# Shaping a minibinder against a CopG domain protein

Our starting design was a 69-residue minibinder, with two helices that lay along a largely helical surface of the CopG domain DNA-binding protein from Maridesulfovibrio salexigens. Every structure and outcome here came from structure prediction, and none was tested experimentally.

The target sequence: MNKSVNLKTRITEELHESVKVRAEKEGVSVSHLTRDLIKFGLDEISQADKKMLQQTHQDLCDLMQKNVQIGSNLNQIAYHLNSGKLTDLNELKEAHSEMREQFASTIKAMRTLKSEIDERVR

The starting design: MAEELLKELYKTLKKIEKFIKLIEKVYSFDDGGDGDDYKTIIKGLKSIKKFFSPQIDFVEKLRKKFKEE

Predicted starting complex, target first:
Amino acid sequence: MNKSVNLKTRITEELHESVKVRAEKEGVSVSHLTRDLIKFGLDEISQADKKMLQQTHQDLCDLMQKNVQIGSNLNQIAYHLNSGKLTDLNELKEAHSEMREQFASTIKAMRTLKSEIDERVR
Amino acid sequence: MAEELLKELYKTLKKIEKFIKLIEKVYSFDDGGDGDDYKTIIKGLKSIKKFFSPQIDFVEKLRKKFKEE
């Protein structure tokens, strides 16, 4: 990541051990935990909020993957409309087109939100 | 933010509902076929529609968390 400066300070052996133990418990590096604690002390983002945002990012990825299947189903519906008697109705063609356009707009909004969350967690 | 996605989810749900209703209106009481494409299409659309309620619930929770509280 873009960590461009070093911050050096001395701490007690007791504080260092406490940070090490907590970092192991949370499954992160000592450097990672230290940066989070500094951000928390500066009132930027808590460790719990960061984990919530990481889970949210993962949930959005899963949601977008499910929506890929929905896009495929919409294409199959277009095929059936063109093959069946329903293709004689301009209203159905227009409604399908509107639904697909709106779905694409929704996917774009999901991608935007995913990007915003990604920036906040890294 | 989440507010825009929430608006888009509701718009998509409304268009899916409109499309289902239109197909149901065009599809009369038809007992003539076993492999009715119209019934398959409606079933697929209703399955897609069911997925939107959990998406809306998820984004509503995100919206509340991103606002002060």

Along the binder's first helix, E8 and T12 hydrogen-bonded to the target's Q102 and T106, K15 and K18 formed salt bridges with its E98, and F19 rested against its L92, A95, H96 and M99. The second helix presented a mostly hydrophobic stripe, running from the target's H80 back to its M52.

A script chose the edits, applying each set to the best design so far, which I'll call the baseline. Edited positions always belong to the binder.

## 1. L9H and I16F

We began with L9H and I16F, and predicted binding was about the same. Both new rings kept the old partners on the target, T106 and M99 respectively, and H9 also reached M110. The binder's E8, meanwhile, slipped off the target's A109. There seemed to be room for rings here, but no advantage, so the baseline stayed.

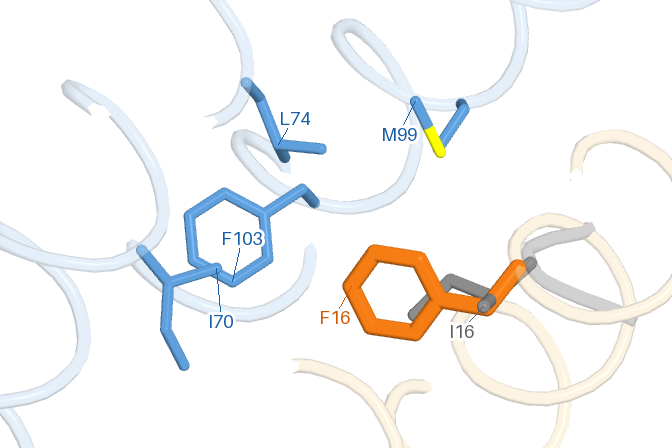
I16F near the target's I70, L74, M99 and F103, with the old side chain gray, the new one orange and target residues blue. Throughout, dashed lines are the polar contacts of just the one model drawn; the text counts only contacts that most of the models share.

## 2. L5F and Y38L

L5F with Y38L was predicted to bind about as well as the baseline. F5 spread beyond the target's A109 and M110 onto L60, T106 and L113. L38 traded a faint touch on the target's L86 for I77, which the binder's I41 let go. Broader contact did not by itself make a better design, and neither edit was kept.

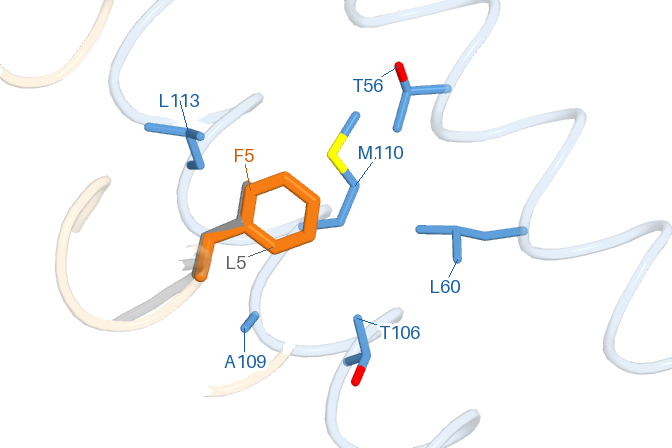
L5F among the target's L60, T106, A109, M110 and L113, with the old binder laid onto the new pose.

## 3. I48L, Q55I and K65W

Next came I48L, Q55I and K65W, a design predicted to bind far worse. The original side chains, all on the second helix, had met the target's I70, L63 and M52 respectively. The model could no longer place the binder reliably, leaving no new contacts to explain the loss. We stayed with the start.

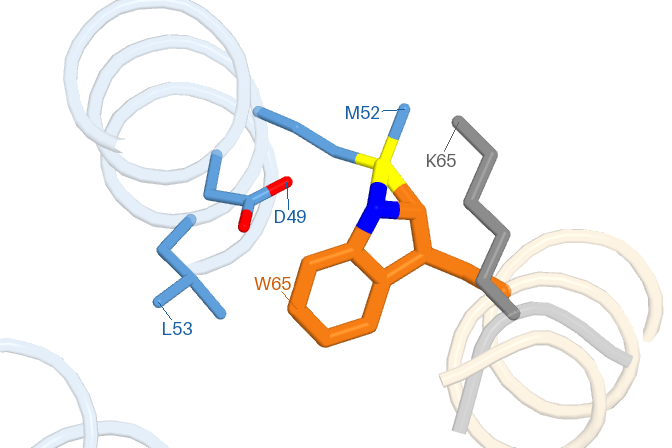
K65W beside the target's D49, M52 and L53.

## 4. L5F, T12D and I41N

With L5F, T12D and I41N, predicted binding was much worse, and no dependable pose emerged. Since L5F had been tolerated in design 2, suspicion fell on the others. D12 put a charge where threonine had hydrogen-bonded to the target's Q102 and T106, beside F103. N41 put a polar amide where isoleucine had covered the target's I77 and H80. All three were dropped.

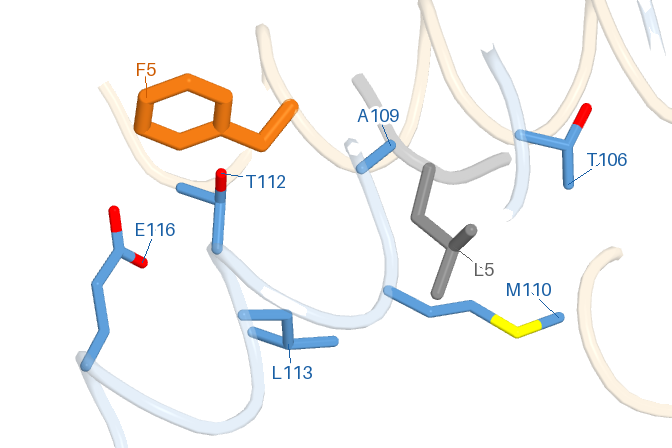
L5F near the target's A109, M110 and L113, with the variant laid onto the earlier design's pose.

## 5. K15D, F19L and I48T

K15D, F19L and I48T left predicted binding essentially unchanged. D15 gave up the salt bridge to the target's E98, while L19 kept all of phenylalanine's partners. The binder shifted, and T48 met the target's L63 and F103 instead of I70. That salt bridge seemed dispensable, at least in this pose. The baseline held.

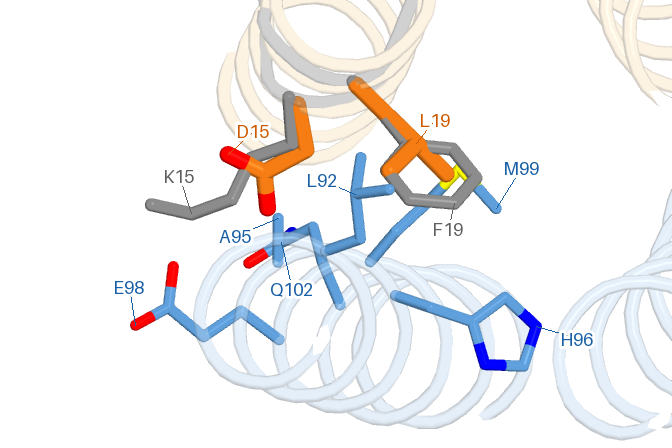
F19L and K15D facing the target's L92, A95, H96, E98 and M99, with the old binder laid onto the new pose.

## 6. F19K, L22V and F58L

The design carrying F19K, L22V and F58L was predicted to bind far worse, and its placement was uncertain. Lysine brought a charge to the largely nonpolar patch around the target's A95 and M99. The other edits shrank side chains that had covered the target's E91 and L92, and its D59 and L60. Any could have hurt, and none was retained.

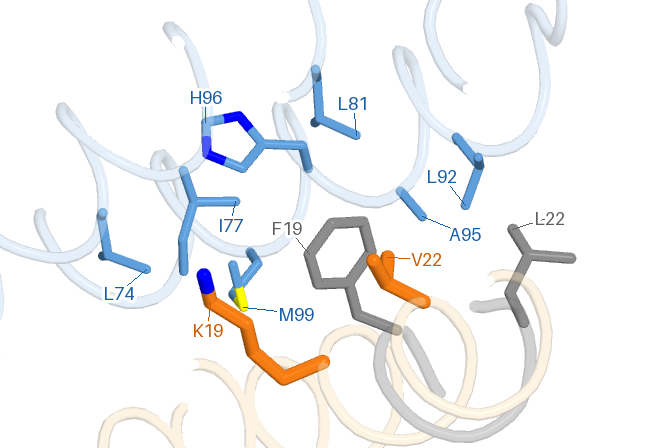
F19K and L22V near the target's L92, A95, H96 and M99, with the variant laid onto the earlier design's pose.

## 7. M1D, F19Q and L22M

For M1D, F19Q and L22M, the prediction was much worse binding, with no trustworthy pose. M1 had only grazed the target, whereas F19 and L22 had shared its L92. Leucine had been acceptable at 19, so a polar side chain there was a plausible problem, though position 22 had changed too. We kept the baseline.

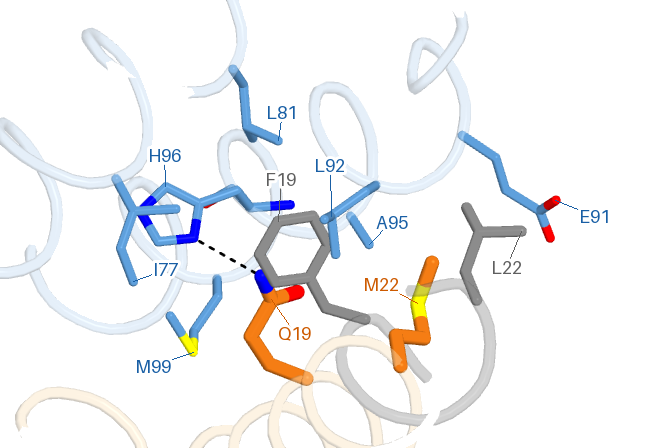
F19Q and L22M beside the target's E91, L92, A95, H96 and M99.

## 8. L5M, I23M and L45V

L5M, I23M and L45V were together predicted to bind far worse, and were discarded. All stayed hydrophobic, yet the complex no longer settled. L5 had touched the target's A109 and M110, and I23 had just brushed its L92. L45 had spanned the target's I77 and M99, a reach that shorter valine perhaps lacked.

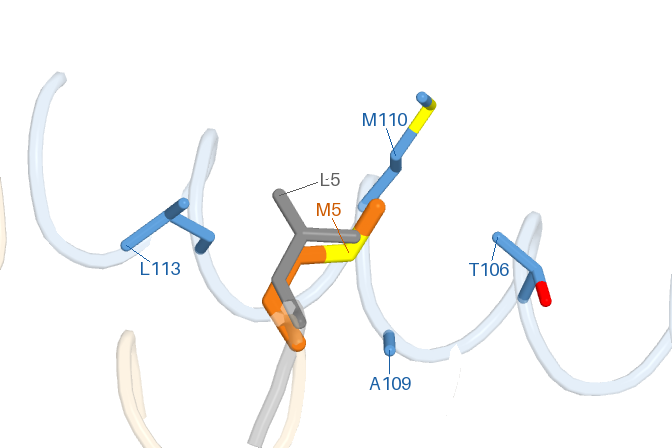
L5M near the target's T106, A109, M110 and L113.

## 9. E8A, L9E and K11S

After E8A, L9E and K11S, the design was predicted to bind worse. A8 kept a backbone hydrogen bond to the target's T106 but lost those to Q102 and S105. E9 hardly reached T106, where leucine had nestled. S11 added a hydrogen bond to the target's Q102, apparently too little to compensate, so the baseline stood.

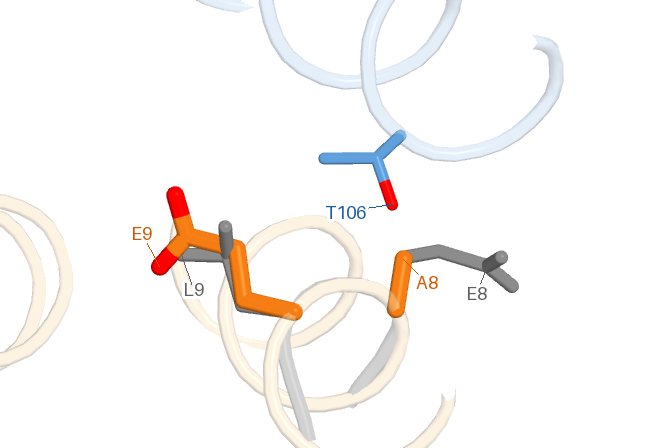
E8A and L9E beside the target's T106, with the old binder laid onto the new pose.

## 10. K15R, F58L and L62K

Predicted binding was sharply worse with K15R, F58L and L62K, and the pose became unreliable. Arginine preserved the positive charge facing the target's E98, making the second helix the likelier culprit. There, F58 lost its ring beside the target's D59 and L60, and a charge replaced the leucine against its T56. Nothing was carried forward.

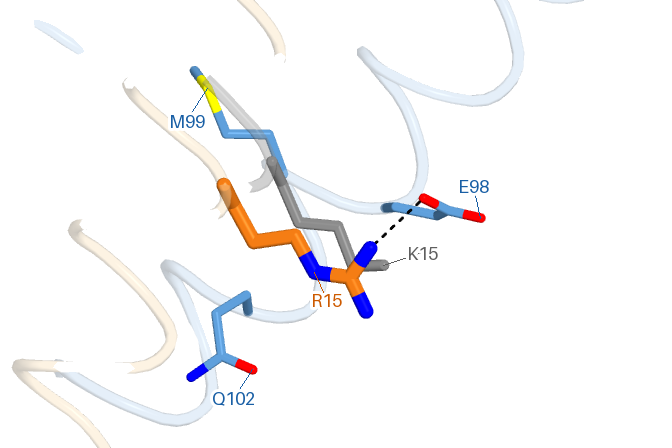
K15R near the target's E98, M99 and Q102.

## 11. E8H and I48V

E8H with I48V was predicted to bind worse and was set aside. H8 still hydrogen-bonded to the target's Q102 and T106, but no longer to S105. V48 still touched the target's I70, with a smaller side chain. Both replacements for E8 had now lost the S105 bond, which hinted at its value without isolating it.

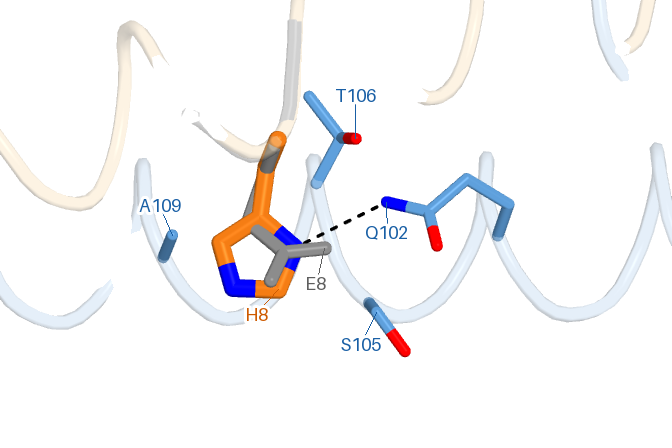
E8H among the target's Q102, S105, T106 and A109.

## 12. F19Y and E69Y

F19Y and E69Y gave a design predicted to bind better, and it became the baseline. Y19 kept a ring against the target's A95, H96 and M99 and added a hydrogen bond to H96, while the binder's I23 took over contact with L92. At the binder's tail, E69 had lacked a steady partner, but Y69 leaned on the target's D49 and hydrogen-bonded to it. Removing a negative charge near that aspartate may also have helped. Either edit could have driven the gain.

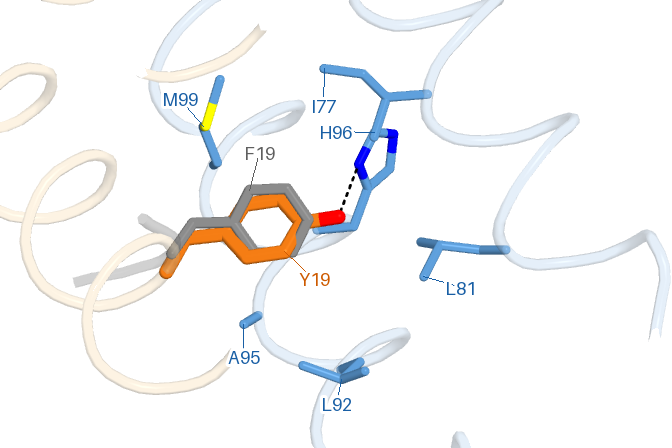
F19Y beside the target's L92, A95, H96 and M99.

## 13. D34E, I48V and K65F

Against this new baseline, D34E, I48V and K65F were predicted to bind much worse. E34 lost the loop's salt bridge to the target's K85, and F65 merely kept lysine's contact with M52. V48 retained the target's I70 but let go of N73 and L74. Valine at 48 had now accompanied a decline twice, suggesting that it underfilled this site. The edits were dropped.

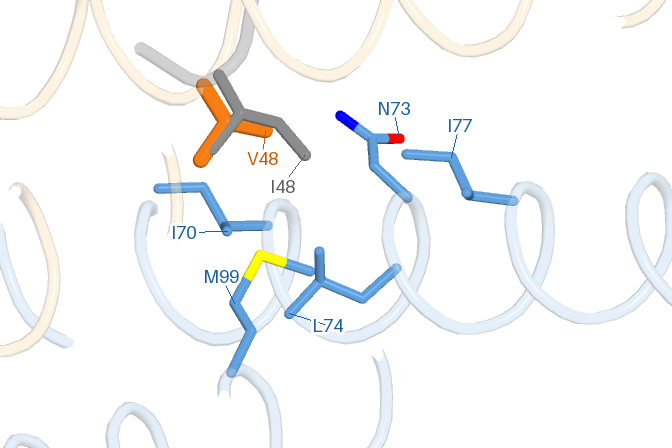
I48V facing the target's I70, N73 and L74.

## 14. L9M, L22V and Q55A

The prediction for L9M, L22V and Q55A was far worse binding, without a credible pose. L9 had rested on the target's T106, and L22 on its E91 and L92. In the baseline, Q55 lay against the target's L63 and hydrogen-bonded to N67, a bond alanine's side chain could not make. The cause remained unresolved, and the baseline stayed.

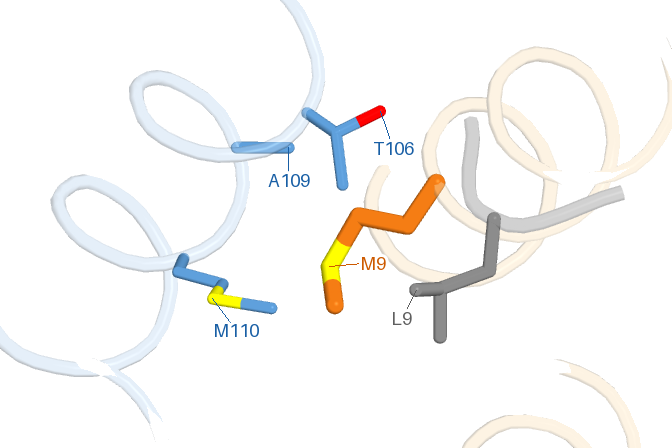
L9M near the target's T106, A109 and M110, with the variant laid onto the earlier design's pose.

## 15. L45F and Q55F

With L45F and Q55F, the design was predicted to bind far worse and could not be placed with confidence. A ring at 45 may have crowded the target's I77 and M99, while one at 55 removed the amide that had bonded to its N67. Neither was kept.

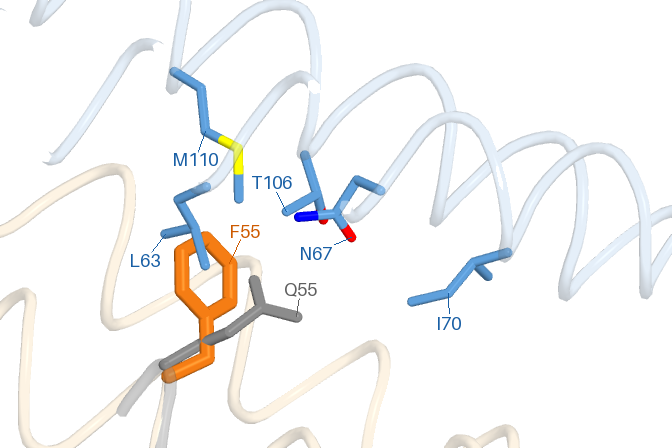
Q55F near the target's L63, N67 and I70, with the variant laid onto the earlier design's pose.

## 16. D37I, G44L and Y69I

D37I, G44L and Y69I were predicted to bind better, and all three entered the baseline. D37 and G44 had only skimmed the target. Now I37 settled on the target's L86, and L44 reached its N73, Q76 and I77. I69 surrendered the hydrogen bond to the target's D49 but extended onto M52 and L53. Elsewhere, the binder's Y38 bonded to the backbone of the target's T87. Burying more nonpolar surface probably helped, as may replacing a flexible glycine within a helix.

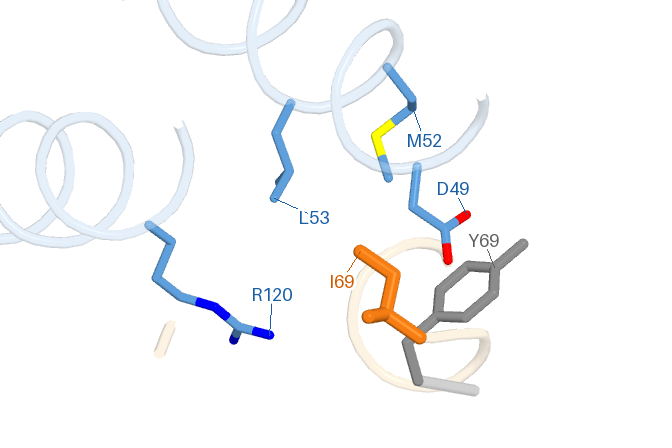
Y69I among the target's D49, M52, L53 and R120.

## 17. A2F, D34Q and F66N

Then came A2F, D34Q and F66N, which were predicted to bind better and formed the next baseline. Where alanine had scarcely reached the target's L113, F2 covered both it and T56. D34 had by now lost steady contact, whereas Q34 lay against the target's K85 and L86. N66 left the target's L53, L113 and I117 for M52 and T56, hydrogen-bonding to the latter. The new ring at 2 may have offset the one removed at 66, since both touched L113.

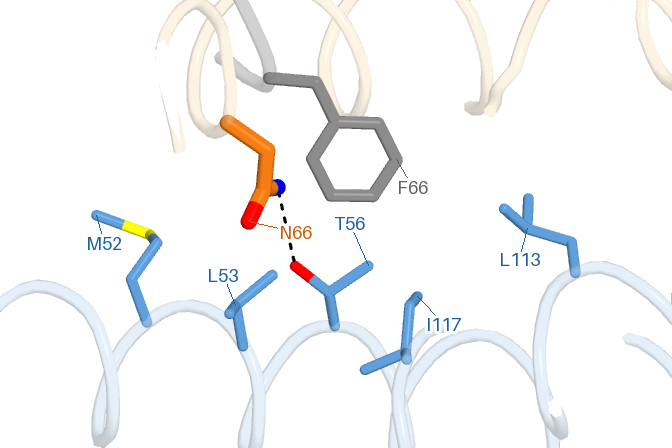
F66N near the target's M52, L53, T56, L113 and I117.

## 18. M1A, F2I and L5E

M1A, F2I and L5E made predicted binding much worse, leaving no reliable pose. All three original side chains had converged on the target's L113, with M1 also reaching I117 and L5 reaching A109 and M110. Shrinking two and charging the third plausibly broke up this hydrophobic cluster, so the baseline remained.

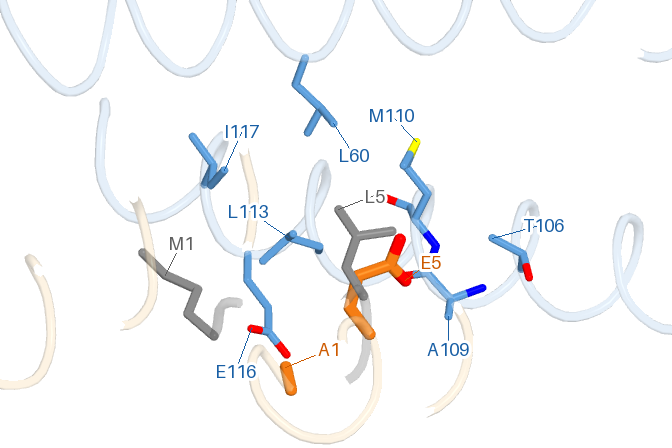
L5E and M1A near the target's A109, M110, L113 and I117, among other residues.

## 19. I23V, G33E and D36E

With I23V, G33E and D36E, predicted binding hardly moved. E33 gained a salt bridge to the target's K85, while E36 found no lasting partner. V23 weakened its contact with the target's L92, and the binder's V26 lost that residue altogether. Gains and losses may have cancelled, and the edits were not adopted.

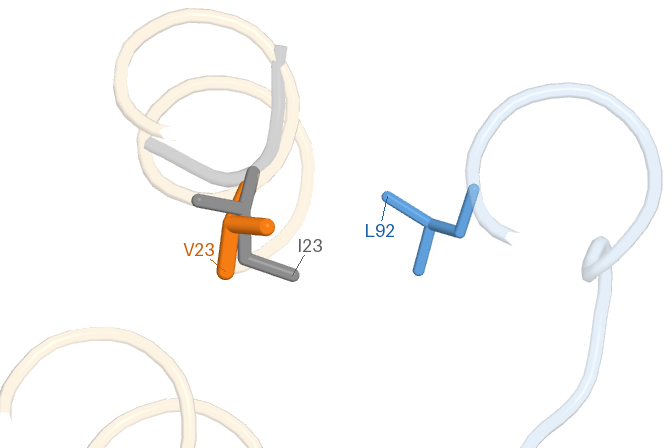
I23V beside the target's L92.

## What the predictions favored

The best overall was design 17, with a confidently modelled interface and far better predicted binding than the start. It carried A2F, F19Y, D34Q, D37I, G44L, F66N and E69I.

Its sequence: MFEELLKELYKTLKKIEKYIKLIEKVYSFDDGGQGDIYKTIIKLLKSIKKFFSPQIDFVEKLRKKNKEI

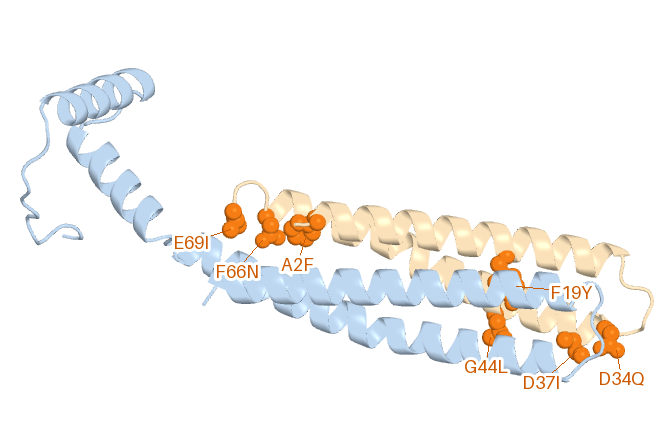
The final complex, with the target pale blue, the binder pale orange and side chains that differ from the start as orange spheres.

So what did this target want? Edits always came in groups, so these preferences are inferences. On the first helix, the predictions favored substantial hydrophobic side chains at binder positions 1, 2 and 5, around the target's L113. They favored E8 and T12 as hydrogen-bonding partners for the target's Q102, S105 and T106, tyrosine at 19 against its H96 and M99, and leucine at 22 against its L92.

Along the second helix and tail, they favored aliphatic side chains at 37, 41, 44, 45 and 48, covering the target from I70 to L86, followed by F58, L62 and I69. Amides suited the places with a polar partner: the binder's Q55 beside the target's N67, and its N66 beside the target's T56.

The predictions argued against charges at binder positions 5, 12, 19 and 62, a small polar residue at 41, and valine at 22, 45 or 48. Nor did they reward every added ring or salt bridge. They favored preserving the hydrogen-bonded core while extending well-fitted packing from positions that had barely reached the target.